RelE from Bacilli is the toxin of a bacterial toxin–antitoxin pair. The site of interest spans a helical surface and a neighbouring strand, where hydrophobic side chains lie among charged ones, many of them acidic.

Target sequence: MKKYNFDVYEKENGEAPFLEYLDSLDVKSRAKILRAITIVEDFGVHSPPGYIDHLDDGIYELRVKFSSNIFRCLYFHFSNNKYIITHGFTKKTQKTPSREITKSKEYRKDYLERKGDKDEK

Starting nanobody: EVQLVESGGGLVQAGGSLRLFCAASGFAVSDYGVSWLRQAPGKRREWVALIDMEGLLLYADSVKDRFTISRDNAKNTVSLQMNSLKPEDTAIYFCARTYLLSLDSLRLRFHYWGQGTQVTVSS

A model of the two together, with the target as the first chain:
């Protein structure tokens, strides 16, 4: 696929971990992350170096460096051009903690078991 | 606590104008995207307009050139100026805190909602 279409994971109760992460950040950091999502949607696998990495077992990372922080958005491929962001976190080191990868896999499992239900709130 | 409160709804004749207000508390309207949505009787909620945290303005085709969304940071409000109103604009209007996830696909996620304000356009 030449283009990604990102959506966000929602828990059964409607909470979205990625949106809660964005809420925790300042406005400039949020804007940088949302812009990076647009870039990756437009370029996909041809995204600039350092934006995307495969971590483990179909869990991918979108990276945003801004203001000496590294903002990381974990996601997986669902179907066709649709990709699901499970959550985000901020860390100062280069390597993604294994616990975040595990959390993303748990969210993926929950999403797939519910088949990406599209109930709106 | 995040709250959004709509006001300014009412009865207006077709071709008239009305201005809606969305008063926000618990967050600064300059730090988030805010949308107007509407729900006509028996229909699903439809998105109407957005002003995002960087000042980007987006409109649904059905209201483009008639409606104007704006933000007043000092009063912490978002407004919707509605001109050239038509009977099909009759609806309950809601404001909602919004993330624009994708500009190209117009992927919006709506968060906290207000309770709505009724707009009725008579012929």
């Amino acid at each position: 696929m030449k283009k990604y279409n990102f959506d966000v994971y929602e828990k059964e109760n409607g909470e979205a971990p990625f949106l809660e992460y964005l809420d925790s950040l300042d406005v400039k950091s949020r804007a940088k992350i949302l812009r990076a999502i647009t870039i990756v949607e437009d370029f996909g696998v041809h995204s600039p170096p350092g934006y995307i990495d495969h971590l483990d077992d179909g869990i991918y990372e979108l990276r945003v460096k801004f203001s000496s922080n590294i903002f990381r958005c974990l996601y997986f491929h669902f179907s066709n051009n649709k990709y699901i962001i499970t959550h985000g976190f901020t860390k100062k080191t280069q390597k993604t903690p294994s616990r975040e990868i595990t959390k993303s896999k748990e969210y993926r499992k929950d999403y797939l078991e519910r088949k990406g239900d599209k109930d709106e709130k | 606590e995040v709250q959004l409160v709509e006001s300014g709804g009412g009865l207006v004749q077709a071709g008239g104008s009305l201005r809606l207000f969305c008063a926000a508390s618990g967050f600064a309207v300059s730090d988030y995207g805010v949308s107007w949505l509407r729900q006509a009787p028996g229909k699903r909620r439809e998105w109407v307009a957005l002003i995002d945290m960087e000042g980007l303005l987006l409109y649904a085709d059905s209201v483009k050139d008639r409606f104007t969304i704006s933000r007043d940071n000092a009063k912490n409000t978002v407004s919707l100026q509605m001109n050239s109103l038509k009977p099909e604009d009759t609806a309950i209007y809601f404001c909602a805190r919004t993330y624009l996830l994708s500009l190209d696909s117009l992927r919006l996620r709506f968060h906290y909602w207000g309770q709505g304000t009724q707009v009725t356009v008579s012929s």

Numbering runs sequentially along each chain and follows no antibody scheme. Every effect comes from comparing predicted interfaces, so structures and outcomes alike are computed, not measured. Each variant is built on the best design so far, which I call the template.

We begin with Tyr32Thr + Tyr99Phe + Ser105Lys. Tyr32 in CDR1 rests against the target's Arg30; in CDR3, Tyr99 covers target Leu19 and Leu22 and hydrogen bonds to Asp23, while Ser105 grazes Asn5 and Glu41. Compared with the template, this variant is predicted to bind far worse. It has no reliable pose, so the loss cannot be traced to particular contacts.

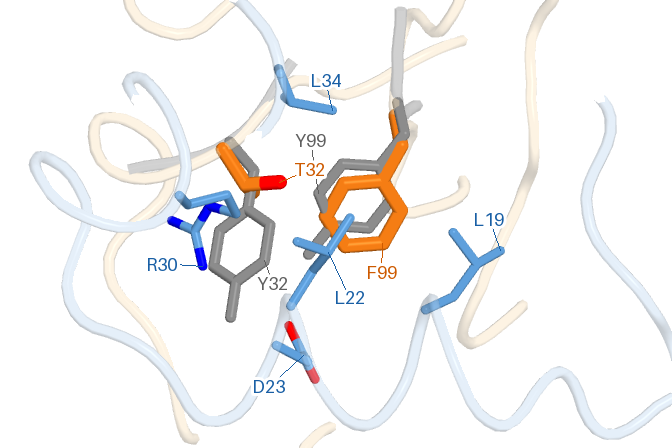
Tyr99Phe and Tyr32Thr near target Leu19, Leu22, Asp23 and Arg30, with old side chains gray, new ones orange and target residues blue. Each close-up shows one of several predicted models, with close polar atoms joined by dashes; the discussion ignores those that don't recur across predictions.

Tyr99Arg + Leu101Pro + Asp104Leu lies wholly in CDR3. Tyr99 sits on the target's leucines, Leu101 brushes a patch including Val8 and Leu34, and Asp104 lies near the like-charged target Asp42. It would seem that these replacements leave predicted affinity lower. The binder's placement is uncertain; a charge against leucines or a proline constraining the loop could each be responsible.

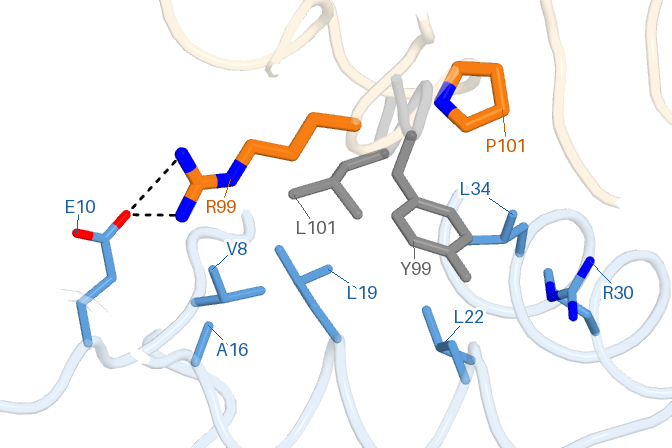
Tyr99Arg and Leu101Pro with target Val8, Leu19, Leu22 and Leu34.

In Ser30Asp + Tyr32Ile + Tyr99Phe, a CDR1 serine that skims target Val27 changes along with the tyrosines facing Arg30 and Asp23. The variant is expected to engage RelE less strongly than the template does. Again no dependable pose emerges, and although I suspect the tyrosines, the three effects cannot be separated.

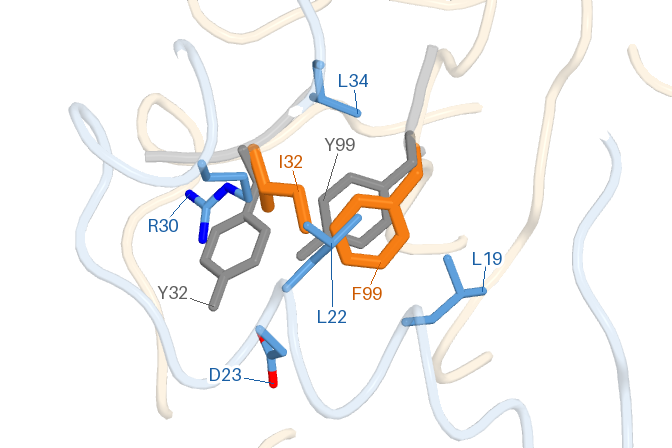
Tyr99Phe and Tyr32Ile with target Leu19, Leu22, Asp23 and Arg30.

Arg107Val alters a CDR3 residue in glancing contact with Asn5 and Phe6 on the target's strand. Set against the template, its computed binding is about equivalent. Valine makes the same marginal contacts, suggesting that the arginine contributes little in this setting. The starting design remains the template.

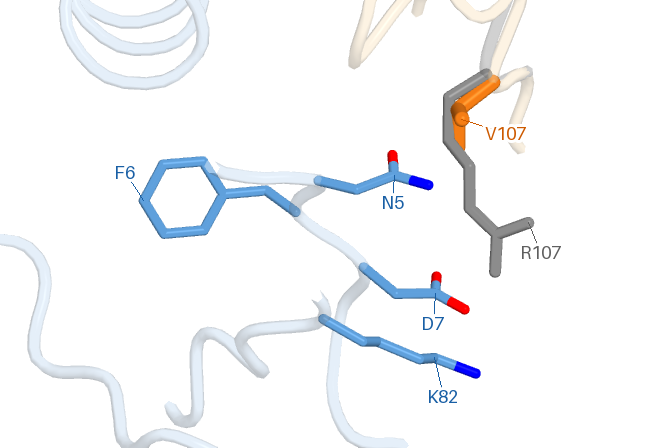
Arg107Val beside target Asn5, Phe6 and Asp7.

Leu101Ile reshapes the CDR3 side chain that loosely meets target Val8, Leu34, Ile37, Thr38 and Glu41. This appears to leave modelled affinity higher, and the variant becomes the template. Ile101 settles against Val8, probably because branching nearer the backbone fits this part of the strand. Elsewhere, the binder's Asp31, Met53 and Arg109 gain packing, although its Glu54 loses a salt bridge to target Arg35.

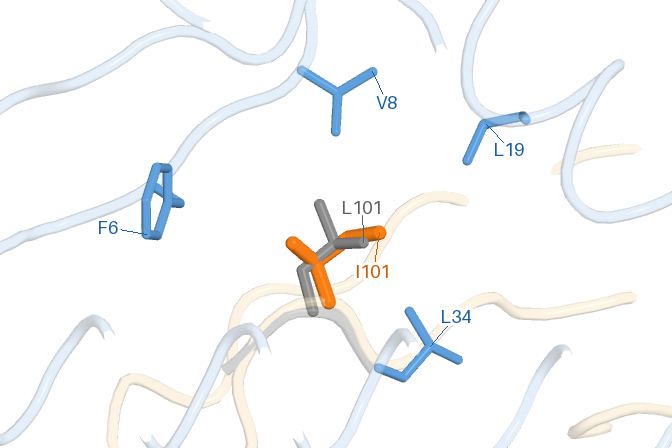
Leu101Ile among target Phe6, Val8, Leu19 and Leu34.

Tyr32Arg replaces a ring that, in this template, lies against target Arg30 and hydrogen bonds to both it and Asp23. The variant is predicted to engage the target far less strongly. There is no trustworthy pose to inspect, but losing the ring and putting a positive charge beside Arg30 are both plausible costs.

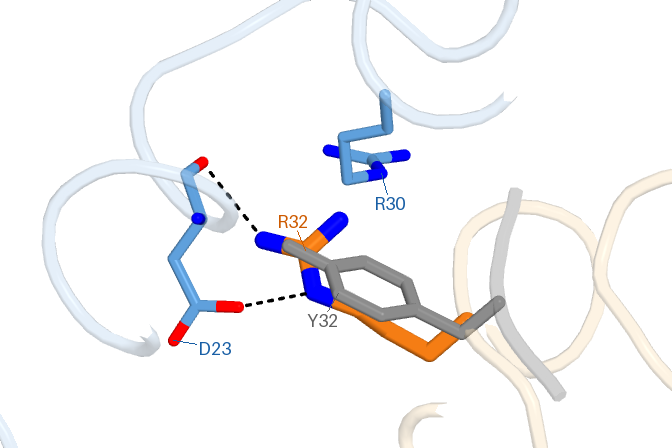
Tyr32Arg with target Asp23 and Arg30.

Leu100Tyr enlarges a CDR3 residue that only just reaches target Leu34. Weighed against the template, its predicted binding is worse. The tyrosine gets no better hold on Leu34, and around target Arg30 the binder's Tyr99 gains packing while Tyr32 loses its hydrogen bond. The extra bulk may disturb its neighbours.

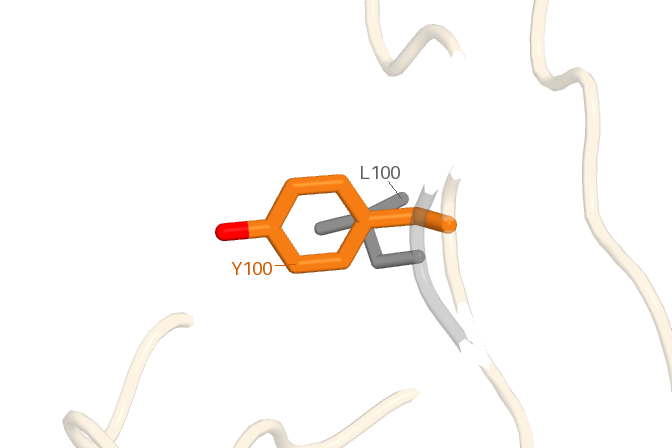
Leu100Tyr, with no target residue near enough to draw.

Tyr32Leu puts an uncharged, aliphatic side chain in place of the ring contacting target Asp23 and Arg30. Predicted affinity would seem to end up far lower, and the binder cannot be placed with confidence. Since leucine and arginine both fare so badly, the likely common cause is loss of the tyrosine itself.

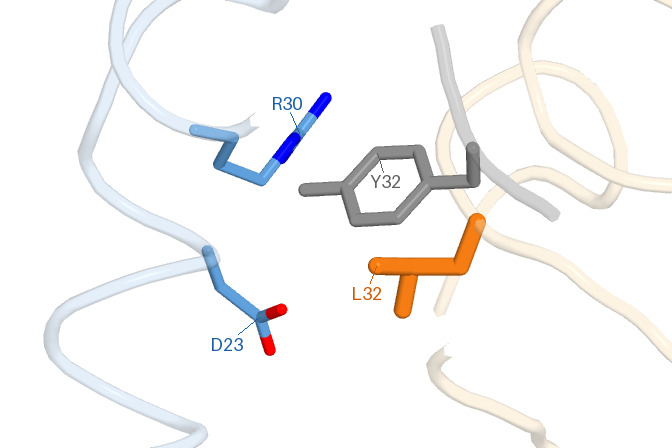
Tyr32Leu with target Asp23 and Arg30.

Asp104Ser removes a CDR3 carboxylate that now forms a salt bridge with target Lys2 but still lies near Asp42. The variant is modelled as engaging RelE more strongly than the template, and is carried forward. Serine only skims target Lys3, Tyr4 and Glu41, while the binder's Tyr99 gains packing against Arg30 and Leu34. Relief of repulsion at this acidic edge presumably outweighs the lost salt bridge.

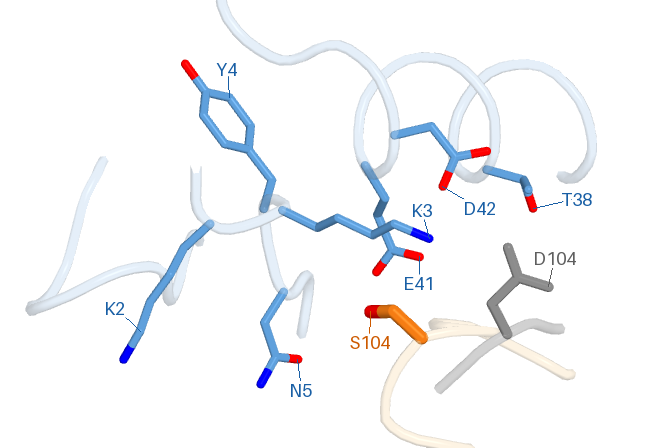
Asp104Ser near target Lys2, Lys3, Glu41 and Asp42.

Tyr32Glu + Met53Phe + Ile101Phe involves all three CDRs. Tyr32 leans on target Arg30, Met53 in CDR2 on Val27, Arg30 and Ala31, and Ile101 on Phe6 and Val8. Against the template, computed binding is far worse. No reliable pose results; losing Tyr32 might suffice, so we learn little about either phenylalanine.

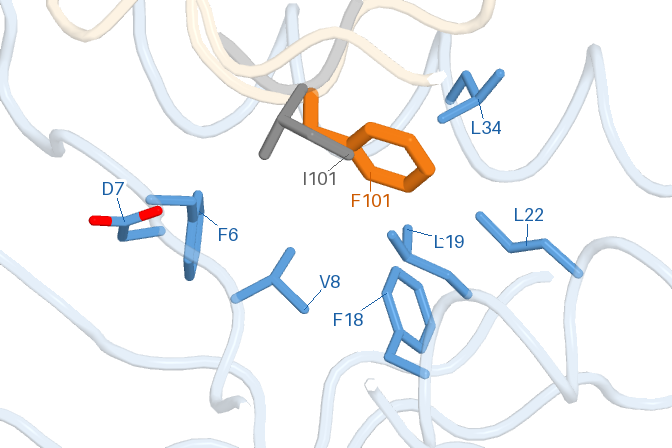
Ile101Phe among target Phe6, Val8, Phe18, Leu19 and Leu34.

Tyr99Phe + Arg109Tyr takes away the hydroxyl bonded to target Asp23 and the CDR3 charge paired with Asp7 and Glu10. The pair appears to leave predicted affinity lower. Phe99 keeps most of the packing but has no bond to Asp23, and Tyr109 hydrogen bonds to target Asp7 and the Val8 backbone in place of the salt bridges. The binder's Arg107 also loses its hydrogen bonds to Asn5 and Phe6. Lost polar interactions probably matter, though neither replacement is tested alone.

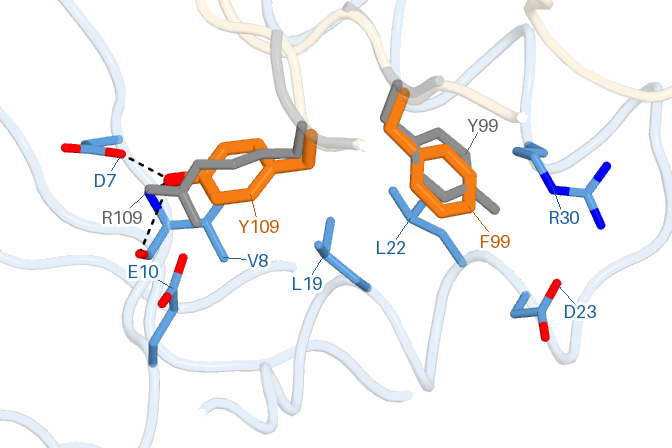
Tyr99Phe and Arg109Tyr with target Asp7, Val8, Glu10, Leu19 and Asp23.

Ser104Tyr + Arg107Thr + His111Lys is another CDR3 combination. Ser104 has little contact, and His111 rests on target Leu19. Arg107, in this template, bonds to target Asn5, Asp7 and the Phe6 backbone but sits near the like-charged Lys82. This variant is expected to engage the target more strongly, and becomes the template. Tyr104 lies against target Thr38 and Asp42, Thr107 against Asp7, and Lys111 forms salt bridges with Glu20 and Asp23. Added packing, reduced repulsion and new charge pairing could each contribute.

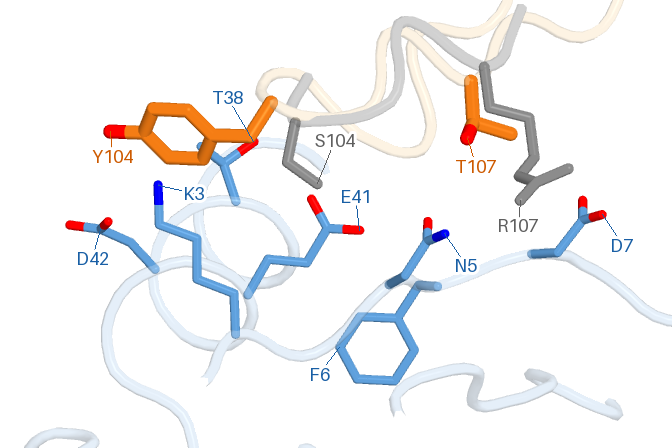
Arg107Thr and Ser104Tyr with target Asn5, Asp7, Thr38 and Asp42.

Asp31Gln changes a CDR1 residue that touches target Val27 and hydrogen bonds through its own backbone to Arg30. Beside the template, its predicted binding is about the same, and it is not kept. Glutamine preserves both contacts, as one might expect when the hydrogen bond needs no particular side chain.

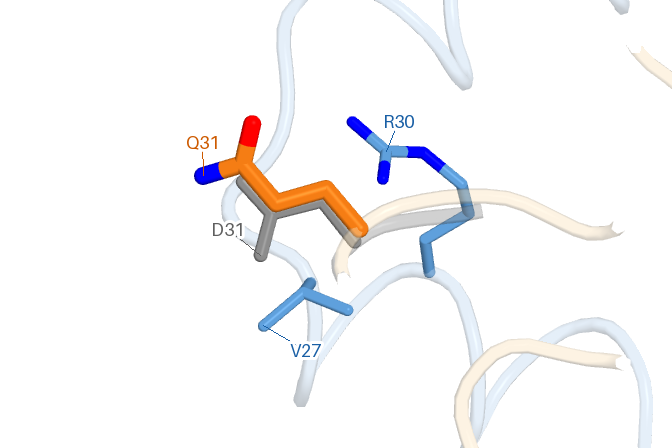
Asp31Gln with target Val27 and Arg30.

In Tyr32Phe + Tyr99Ser + Thr107Ala, the outgoing Tyr32 bonds to target Asp23 and Arg30, Tyr99 contacts Leu19 and Asp23, and Thr107 meets Asp7. Together they would seem to leave modelled affinity far lower. Phe32 still lies on Arg30 and Ser99 on Leu19, but the tyrosines' hydrogen bonds are gone, and Ala107 hardly reaches the strand. This suggests that the tyrosine hydroxyls matter, although lost bulk could also explain it.

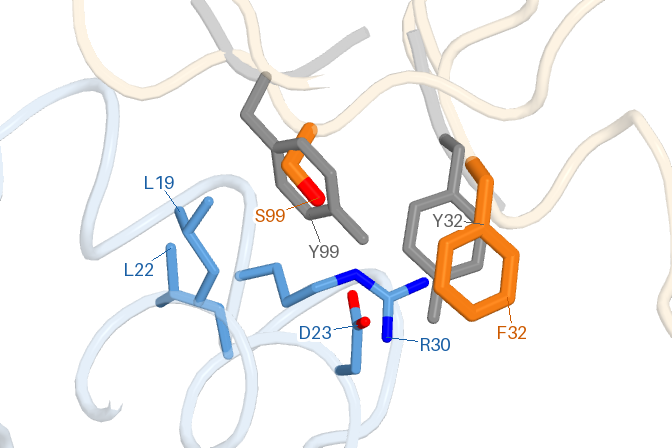
Tyr99Ser and Tyr32Phe with target Leu19, Leu22, Asp23 and Arg30.

Asp31Ala + Thr107Tyr shortens the residue at target Val27 and Arg30 and enlarges the one on Asp7. The variant is predicted to hold RelE less strongly than the template does. Ala31 keeps the existing contacts and Tyr107 adds a hydrogen bond to Asp7, but the binder's Ile101 and Leu103 lose their packing against Phe6 and Thr38, respectively. The ring may displace CDR3, though a cost from alanine cannot be excluded.

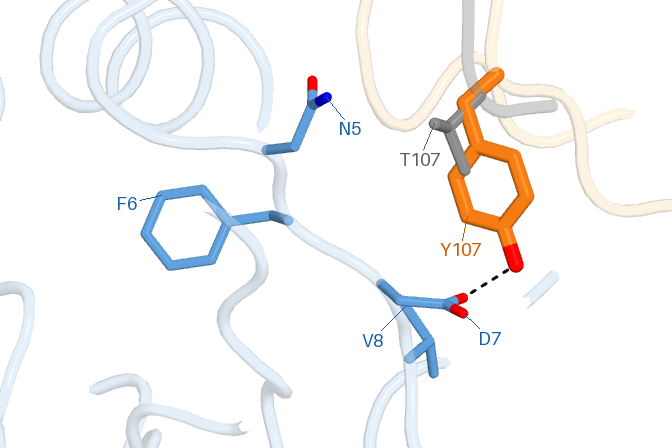
Thr107Tyr along target Asn5, Phe6, Asp7 and Val8.

Asp31Glu + Lys111Gln lengthens the acid beside target Val27 and Arg30 and replaces the lysine paired with Glu20 and Asp23. Compared with the template, its computed binding is better, and both replacements are kept. Glu31 makes the same contacts as before, and Gln111 hydrogen bonds to Asp23. The binder's Tyr99 gains packing and a hydrogen bond with Arg30, and Met53 reaches Leu34, while some contacts disappear, including Tyr32's bond to Asp23. The benefit may come from this resettling, since the contacts of the replaced residues do not explain it.

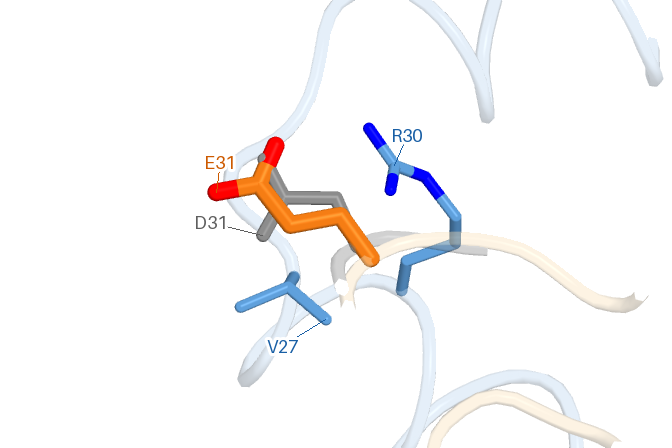
Asp31Glu with target Val27 and Arg30.

Leu100Phe puts a ring where leucine lightly brushes target Leu34. It appears to leave predicted affinity lower. Phenylalanine is just as peripheral, and the binder's Tyr99 even gains a hydrogen bond to the Asp23 backbone, so the contacts offer no explanation. Taken with Leu100Tyr, the result hints that the loop accommodates an aromatic ring poorly here.

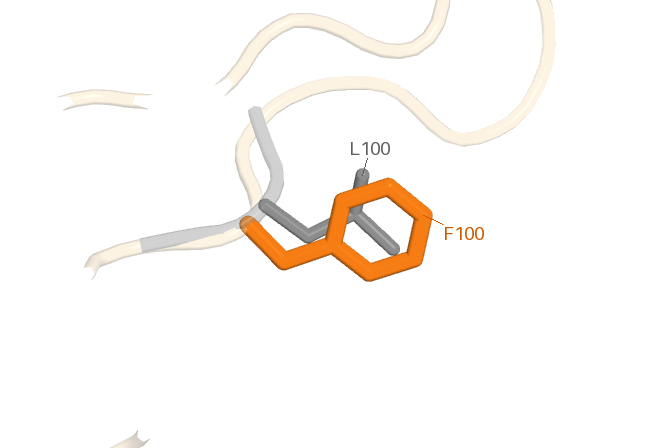
Leu100Phe, with no target residue within drawing range.

The best design overall carries Asp31Glu + Leu101Ile + Asp104Tyr + Arg107Thr + His111Gln. It is predicted to bind far better than the start, and its interface is modelled with confidence.

Final sequence: EVQLVESGGGLVQAGGSLRLFCAASGFAVSEYGVSWLRQAPGKRREWVALIDMEGLLLYADSVKDRFTISRDNAKNTVSLQMNSLKPEDTAIYFCARTYLISLYSLTLRFQYWGQGTQVTVSS

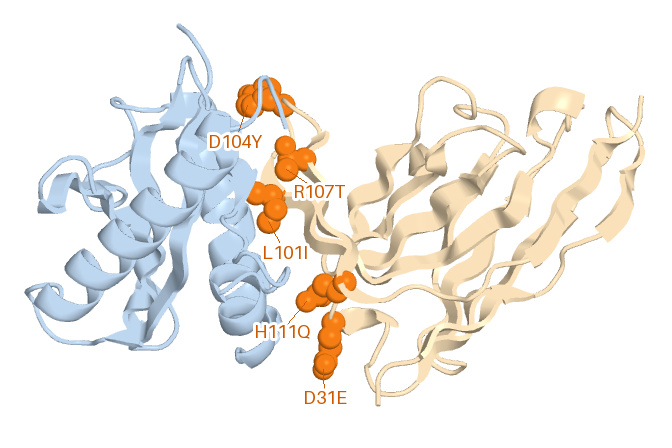
The whole final complex, with RelE pale blue, the nanobody pale orange and side chains that differ from the start as orange spheres.

Above all, the predictions favor tyrosines at binder positions 32 and 99. Between them, these cover the target's Leu19, Leu22, Arg30 and Leu34 and hydrogen bond to Asp23 and Arg30. Every variant lacking either is predicted to bind worse, although only position 32 is tested alone. Around them, the best model has Met53 against the target helix bearing Val27 and Ala31, Arg97 paired with Asp23, Ser102 bonded to Glu41, and Arg109 bridging Asp7 and Glu10.

Along the target's strand, the predictions favor isoleucine at binder position 101 and accept a compact residue such as threonine at 107. At 104, near target Asp42, they prefer an uncharged side chain such as serine or tyrosine. Position 31 is fairly tolerant, and 111 can reach Asp23 with a neutral hydrogen bond donor. They argue against an acid at 104, an aromatic ring at 100 and, less certainly, tyrosine at 107 or 109.